User: The target is a histidine kinase/HSP90-like ATPase domain-containing protein from Sphaerisporangium rufum.

Target sequence: MTETAGTIGTVETMETAETGAVGRMPGIGRLAPAAVTDRTRSLYDLLAEWSRRTRVNVEVWAMPALPVADAVADAVYDVVAEVLRLVETHTAPRTLSFALTTGRGGLRLTICDDGRGAGPAGTARSAEIMKRCFRQVGGTLTVRAVAGEGLTVHGRIRP

Starting minibinder sequence: EIYKLKENVKATLEEETKNGFVKVKLTYDDGSEETVVATARSRSGNRLVIYLDDKDYEIDVDL

Advisor: All structures and binding effects here are predictions from computer-generated interfaces, with nothing measured.

User: What does p.Ala38Asn do to the starting binder?

Advisor: It is predicted to destabilize the complex greatly. Ala38, in the binder's third strand, has no stable contact with the target, and Asn only grazes the target's Thr110 and His154. The binder shifts, bringing its Val37 against target Trp61 but breaking the hydrogen bond from its Asn19 to target Ser97. The site may lack room for a larger side chain. The starting design remains the parent.

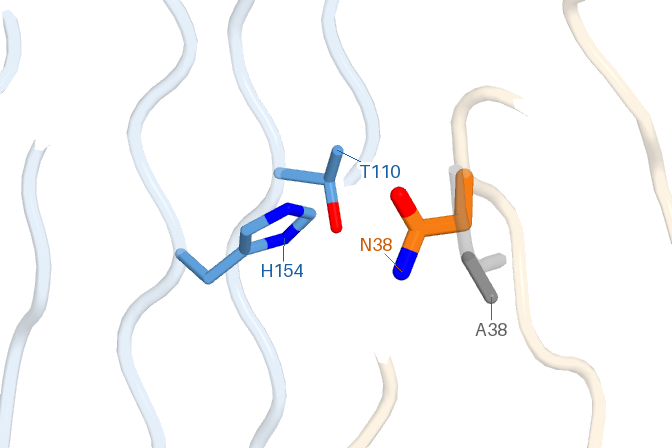
The p.Ala38Asn site beside target Thr110 and His154, with the old side chain gray, the new one orange and target residues blue. Dashes in these pictures mark polar contacts in a single prediction; the text follows the consensus of the predictions, so the two can differ.

User: What about p.Glu16Leu?

Advisor: It is predicted to be tolerated, with no real gain, so the parent stays. Neither Glu nor Leu at this first-strand position engages the target consistently, which probably explains the indifference. A new hydrogen bond from binder Asp54 to target Thr140 brings no evident benefit.

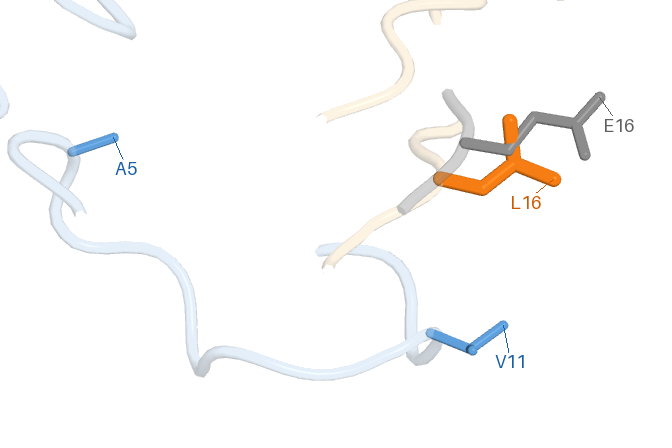
The p.Glu16Leu site with target Ala5 and Val11.

User: How does p.Glu34Gly fare?

Advisor: It comes out far behind in the prediction and is dropped. The binder's third-strand Glu34 lies against a target loop at Gly103 and Arg104, hydrogen-bonds to the backbone of Arg104 and Gly105, and forms a salt bridge with Arg108. Glycine has no side chain for any of this and also favors strands poorly. The variant cannot be placed reliably on the target, suggesting that Glu34 is an anchor.

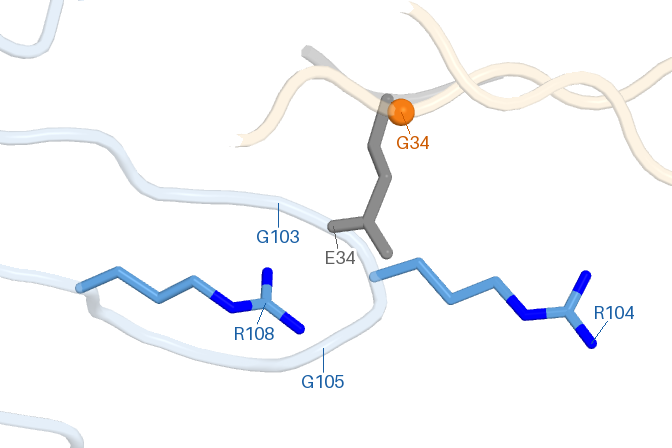
The p.Glu34Gly variant laid onto the parent's pose, with target Gly103, Arg104, Gly105 and Arg108.

User: And p.Glu15Lys?

Advisor: This design is predicted to bind more weakly and is not kept. Lys rests against target Trp61 just as Glu does from the binder's first strand. Elsewhere, binder Leu52 and Asp54 gain contacts, but Asn19 loses its hydrogen bond to target Ser97, Glu34 loses its bond to target Gly105, and Val36 leaves target Arg108. A positive charge may suit this arginine-rich target poorly, though the local contact does not show why.

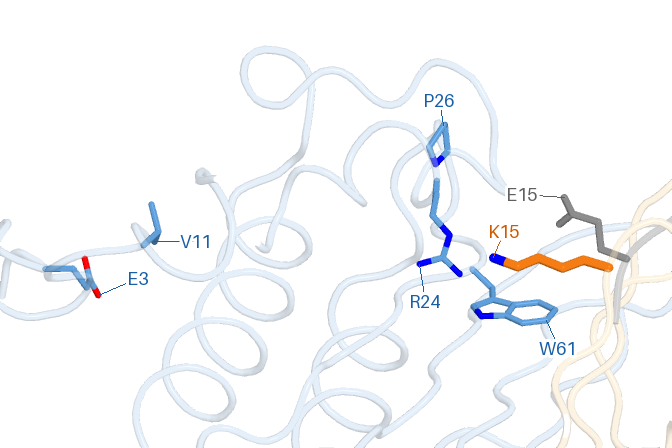
The p.Glu15Lys site with target Glu3, Val11, Arg24, Pro26 and Trp61.

User: What happens with p.Tyr51Glu?

Advisor: It is inferior by the score, so Tyr stays. From the binder's fourth strand, Tyr51 hydrogen-bonds to target Thr142 and leans on His154. Glu trades both for a salt bridge with target Arg144. An exposed charge pair, competing with water, seems a poor substitute for the ring.

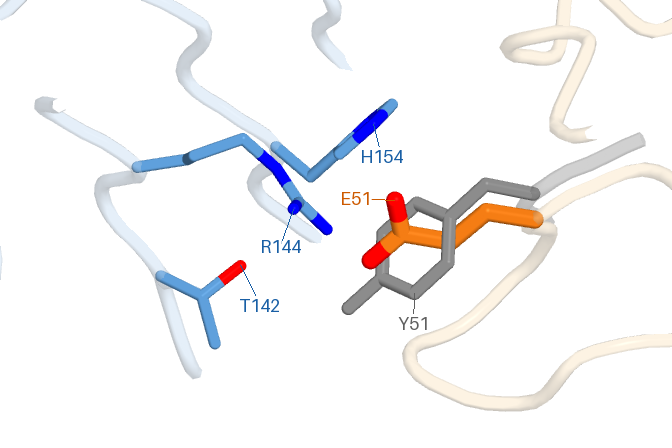
The p.Tyr51Glu site with target Thr142, Arg144 and His154.

User: How about p.Ala38Leu?

Advisor: It is predicted to be highly damaging and is discarded. Leu makes no lasting target contact, yet binder Tyr51 loses its hydrogen bond to target Thr142, and binder Asp53 loses its salt bridge to target Arg108 and its close fit against Arg156. Since polar Asn and hydrophobic Leu both do badly here, size is the likely problem, perhaps through distortion of the binder itself.

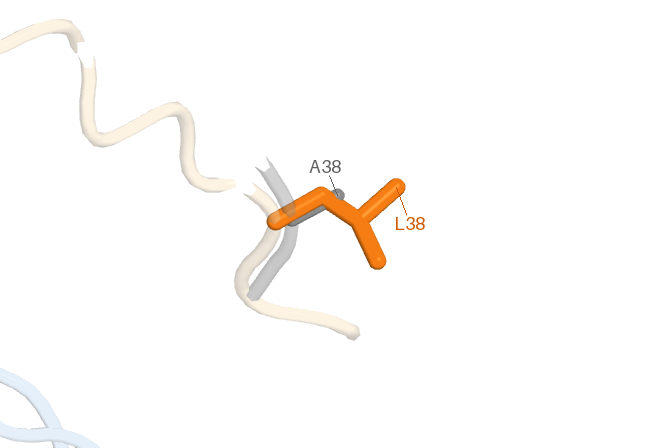
The p.Ala38Leu site, with no target residue close enough to be drawn.

User: What does p.Asp29Asn/p.Ser32Glu give?

Advisor: The pair is predicted to stabilize the complex, and this design becomes the parent. Ser32, in the binder's third strand, hydrogen-bonds to target Arg104, whereas the longer, negatively charged Glu lies along that arginine and forms a salt bridge. Binder loop position 29 has no regular target contact as Asp or Asn. The salt bridge is a plausible source of the gain, but neither mutation is assessed alone.

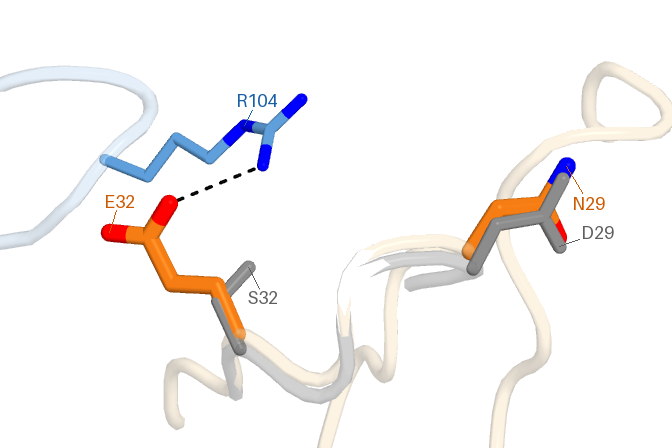
The p.Asp29Asn/p.Ser32Glu sites with target Arg104.

User: And p.Glu15Ile/p.Tyr28Glu on that parent?

Advisor: Much weaker binding is predicted, and neither mutation is carried forward. In the parent, Glu15 touches target Trp61, and Tyr28 in the second strand lies against target Arg104. The variant has no dependable placement, so its contacts are unknown. Exchanging the ring for another acid near binder Asp30 and Glu32 could crowd negative charges, but either mutation might be responsible.

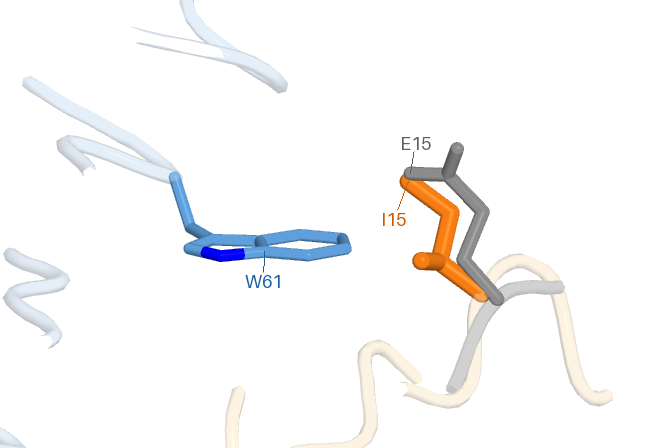
The p.Glu15Ile site in the variant laid onto the parent's pose, with target Trp61.

User: What is the effect of p.Asp54Glu?

Advisor: It comes out about level in the prediction, and Asp stays. This binder loop residue only brushes target Thr140 and Thr142, while the longer Glu hydrogen-bonds to Thr140. That bond apparently adds little, perhaps because water serves these polar groups equally well.

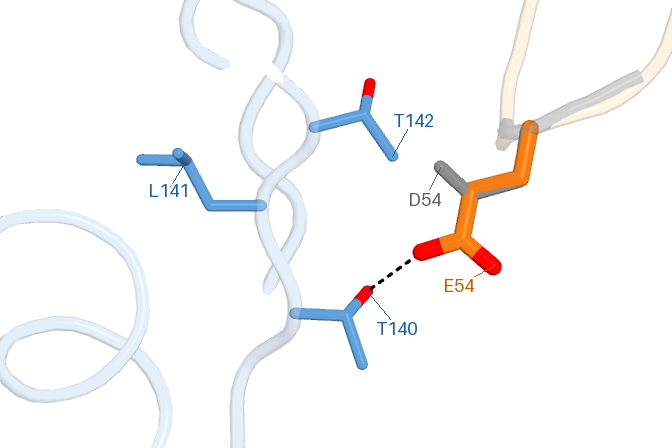
The p.Asp54Glu site with target Thr140, Leu141 and Thr142.

User: How does p.Arg41Leu do?

Advisor: It is predicted to destabilize the complex and is set aside. The binder's third-strand Arg41 sits near target Arg144, positive beside positive. Leu removes that pairing but makes no consistent target contact, and binder Thr39 no longer nestles against target His154. Any relief from repulsion seems to be outweighed, although the contacts give only a partial explanation.

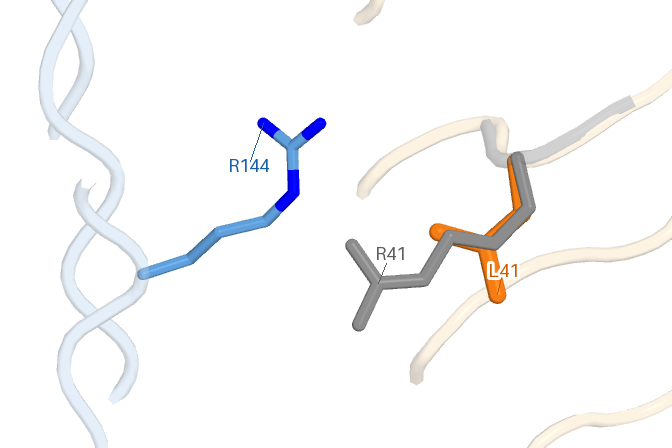
The p.Arg41Leu site with target Arg144.

User: What about p.Glu32Lys/p.Glu34Ala?

Advisor: This design is far inferior by the score, and the parent stands. The two glutamates form salt bridges with target Arg104 and Arg108, and Glu34 also bonds to the target backbone at Arg104 and Gly105. Lys brings a like charge to this basic patch, and Ala cannot make those side-chain bonds. No trustworthy binding arrangement emerges. That echoes p.Glu34Gly, though the share of each mutation is unknown.

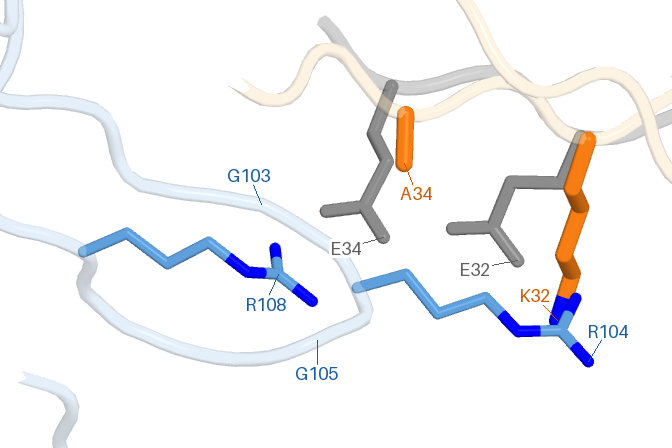
The p.Glu32Lys/p.Glu34Ala variant laid onto the parent's pose, with target Gly103, Arg104, Gly105 and Arg108.

User: And p.Thr17Ala?

Advisor: It is predicted to be advantageous and joins the parent. Both Thr and Ala at this position in the binder's first strand touch target Trp61, so the contacts do not account for the gain. Possibly a lone methyl group fits against the indole ring more easily than a branched side chain bearing a hydroxyl.

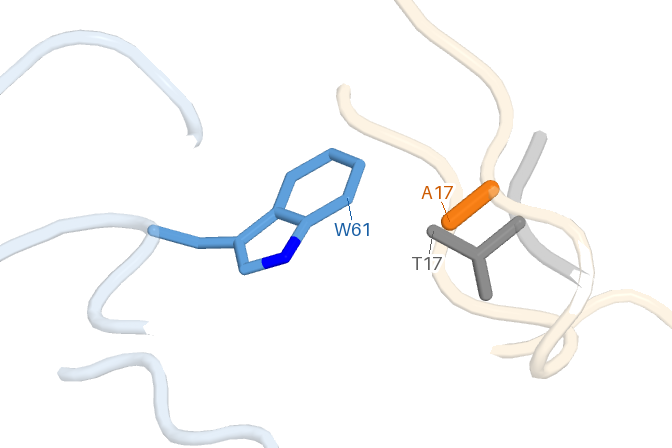
The p.Thr17Ala site with target Trp61.

User: What does p.Thr39Val do?

Advisor: It comes out behind in the prediction, so Thr is retained. Thr39, in the binder's third strand, both touches target His154 and hydrogen-bonds to it. Val has nearly the same shape and keeps the touch, but has a methyl in place of the hydroxyl. This points to the hydrogen bond as the useful feature.

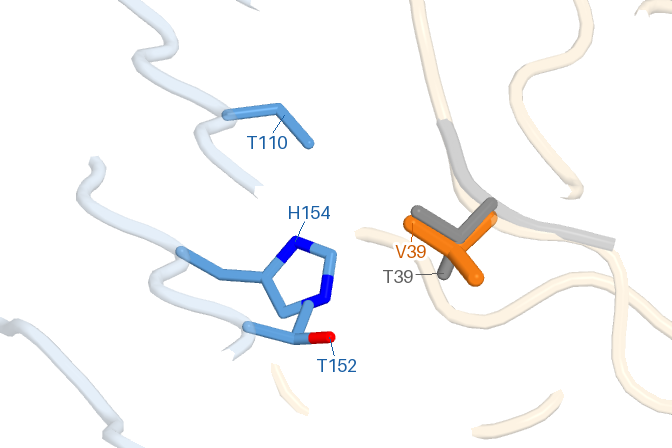
The p.Thr39Val site with target Thr110, Thr152 and His154.

User: How about p.Val37Phe?

Advisor: This design is predicted to bind more tightly and becomes the parent. The binder's third-strand Val37 touches target Ala99 and makes a backbone hydrogen bond to Thr110. Phe keeps both and spreads its ring over target Trp61, Ala62, Thr101 and Thr110. The binder shifts, so that its Phe21 trades target Ile111 for Ala99, its Thr39 reaches target Thr152, and its Lys23 moves away from the like-charged target Arg30. The ring probably covers a largely nonpolar patch that Val is too small to fill.

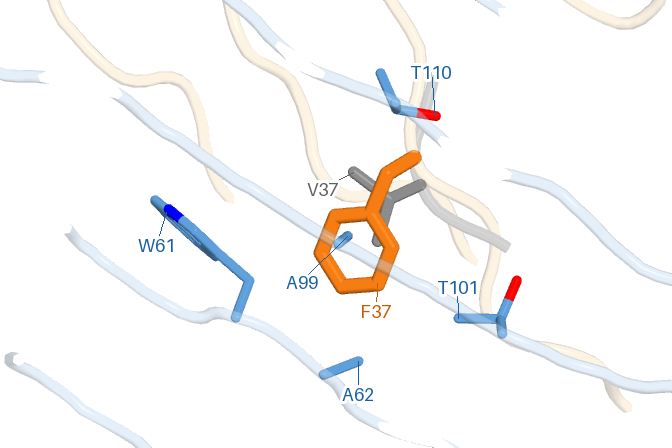
The p.Val37Phe site with target Trp61, Ala62, Ala99, Thr101 and Thr110.

User: What does p.Ala38Asn do in this parent?

Advisor: Again it is predicted to be severely damaging, and Ala stays. Both residues only skim target Thr110 and His154. With Asn, however, binder Phe21 loses target Phe98, Phe37 loses its snug fit against target Thr110, and Asp54 loses a hydrogen bond to target Thr140. The extra bulk appears to unseat other parts of the interface.

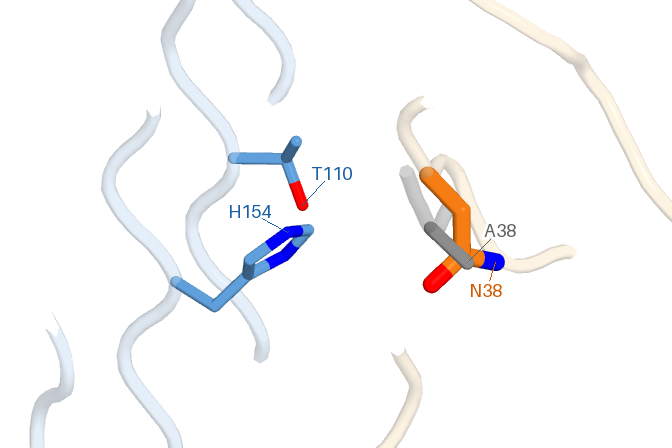
The p.Ala38Asn site with target Thr110 and His154.

User: And p.Tyr51Phe?

Advisor: It is predicted to be tolerated, without a gain, so Tyr remains. Phe gives up the hydrogen bond to target Thr142 but still lies against Thr142 and His154, while binder Asp54 picks up a bond to Thr142. Taken with p.Tyr51Glu, this suggests that the ring matters more than its hydroxyl.

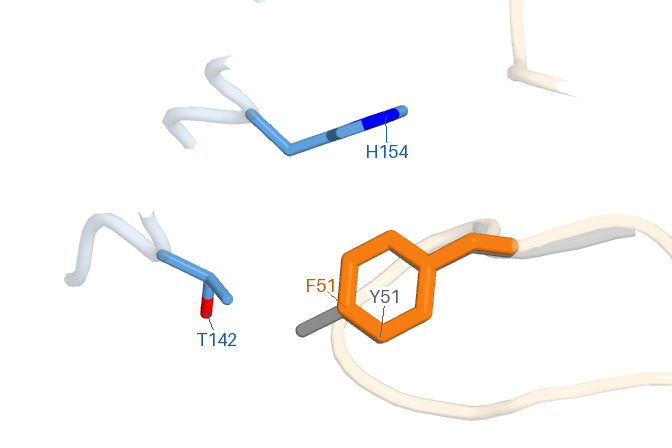
The p.Tyr51Phe site with target Thr142 and His154.

User: What happens with p.Asp62Asn?

Advisor: The two designs are about equal by the score, and the parent is unchanged. This loop residue near the binder's C-terminus stays clear of the target in either form, so its charge probably matters little to the interface.

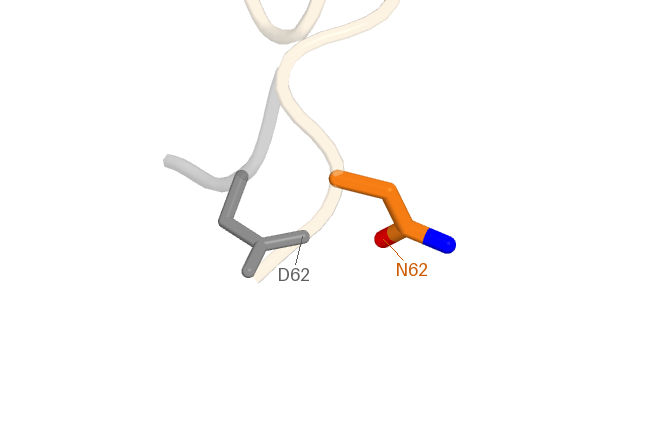
The p.Asp62Asn site, with no target residue close enough to be drawn.

User: How does p.Ala38Asn/p.Thr39Val fare?

Advisor: It is predicted to destabilize the complex strongly and is not adopted. Asn38 still has only glancing contact with the target. Val39 keeps target Thr152 and adds Cys112 but cannot hydrogen-bond to His154. Binder Phe37 also loosens against target Thr110, and Tyr51 loses its bond to target Thr142. Each mutation is unfavorable alone, and p.Ala38Asn by itself is enough for a large drop.

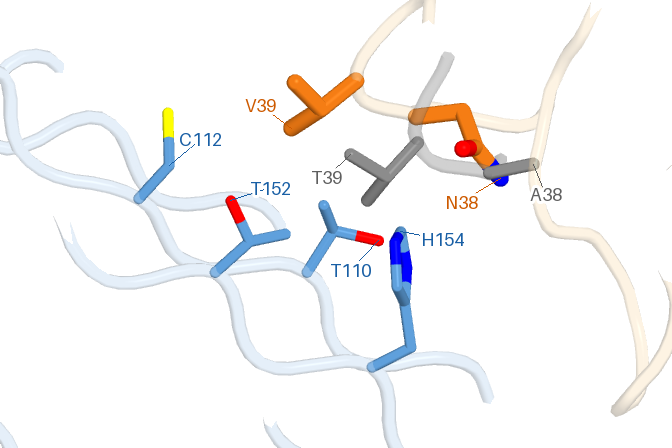
The p.Ala38Asn/p.Thr39Val sites with target Thr110, Cys112, Thr152 and His154.

User: And p.Val24Leu/p.Thr39Val?

Advisor: The prediction puts it behind the parent, which is kept. Binder position 24, in the second strand, has no sustained target contact with either side chain. Val39 again gains target Cys112 at the cost of the His154 hydrogen bond. Binder Arg41 settles against target Arg144, while Phe37 loosens against target Thr110 and Asp54 loses its bond to target Thr140. The result resembles p.Thr39Val alone, and the effect of Leu24 cannot be separated out.

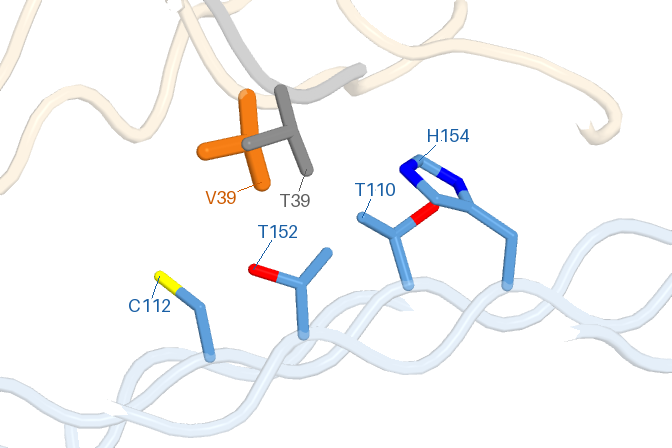
The p.Thr39Val site with target Thr110, Cys112, Thr152 and His154.

User: Which design is best overall?

Advisor: The one carrying p.Thr17Ala/p.Asp29Asn/p.Ser32Glu/p.Val37Phe. It comes out far ahead of the starting design in the prediction, and its interface is modelled with confidence.

Its sequence is: EIYKLKENVKATLEEEAKNGFVKVKLTYNDGEEETVFATARSRSGNRLVIYLDDKDYEIDVDL

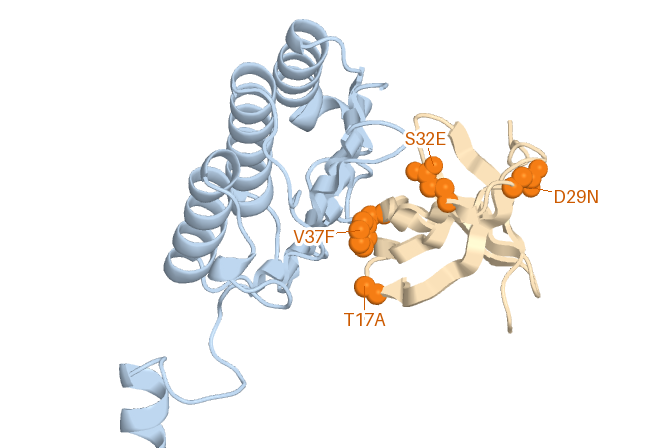
The whole final complex, with the target pale blue, the binder pale orange and the side chains that differ from the start as orange spheres.

User: What does this target want from a binder?

Advisor: The predictions favor aromatic cover for the target's sheet around Trp61, Ala99 and Thr110, supplied by binder Phe21 and Phe37, with a backbone hydrogen bond from position 37 to Thr110. Next to Trp61, binder position 17 does better as Ala than Thr, and position 15 does better as Glu than Lys. In the final model, that Glu forms a salt bridge with target Arg30.

The target's arginines favor acidic partners. Binder Asp30 and Glu32 pair with Arg104, which Tyr28 also rests against, Glu34 pairs with Arg108 and holds the neighboring loop backbone, and Asp53 pairs with Arg108 and Arg156. Around target His154, the predictions prefer the hydroxyl of binder Thr39 and an aromatic ring at binder position 51, either Tyr or Phe.

They disfavor enlarging binder Ala38, removing the Glu34 side chain, or giving up the ring at 51 for a salt bridge. Replacing binder Arg41 with Leu is also unfavorable, even though it removes a like-charge pairing. The mutations at binder positions 16, 54 and 62 make little predicted difference.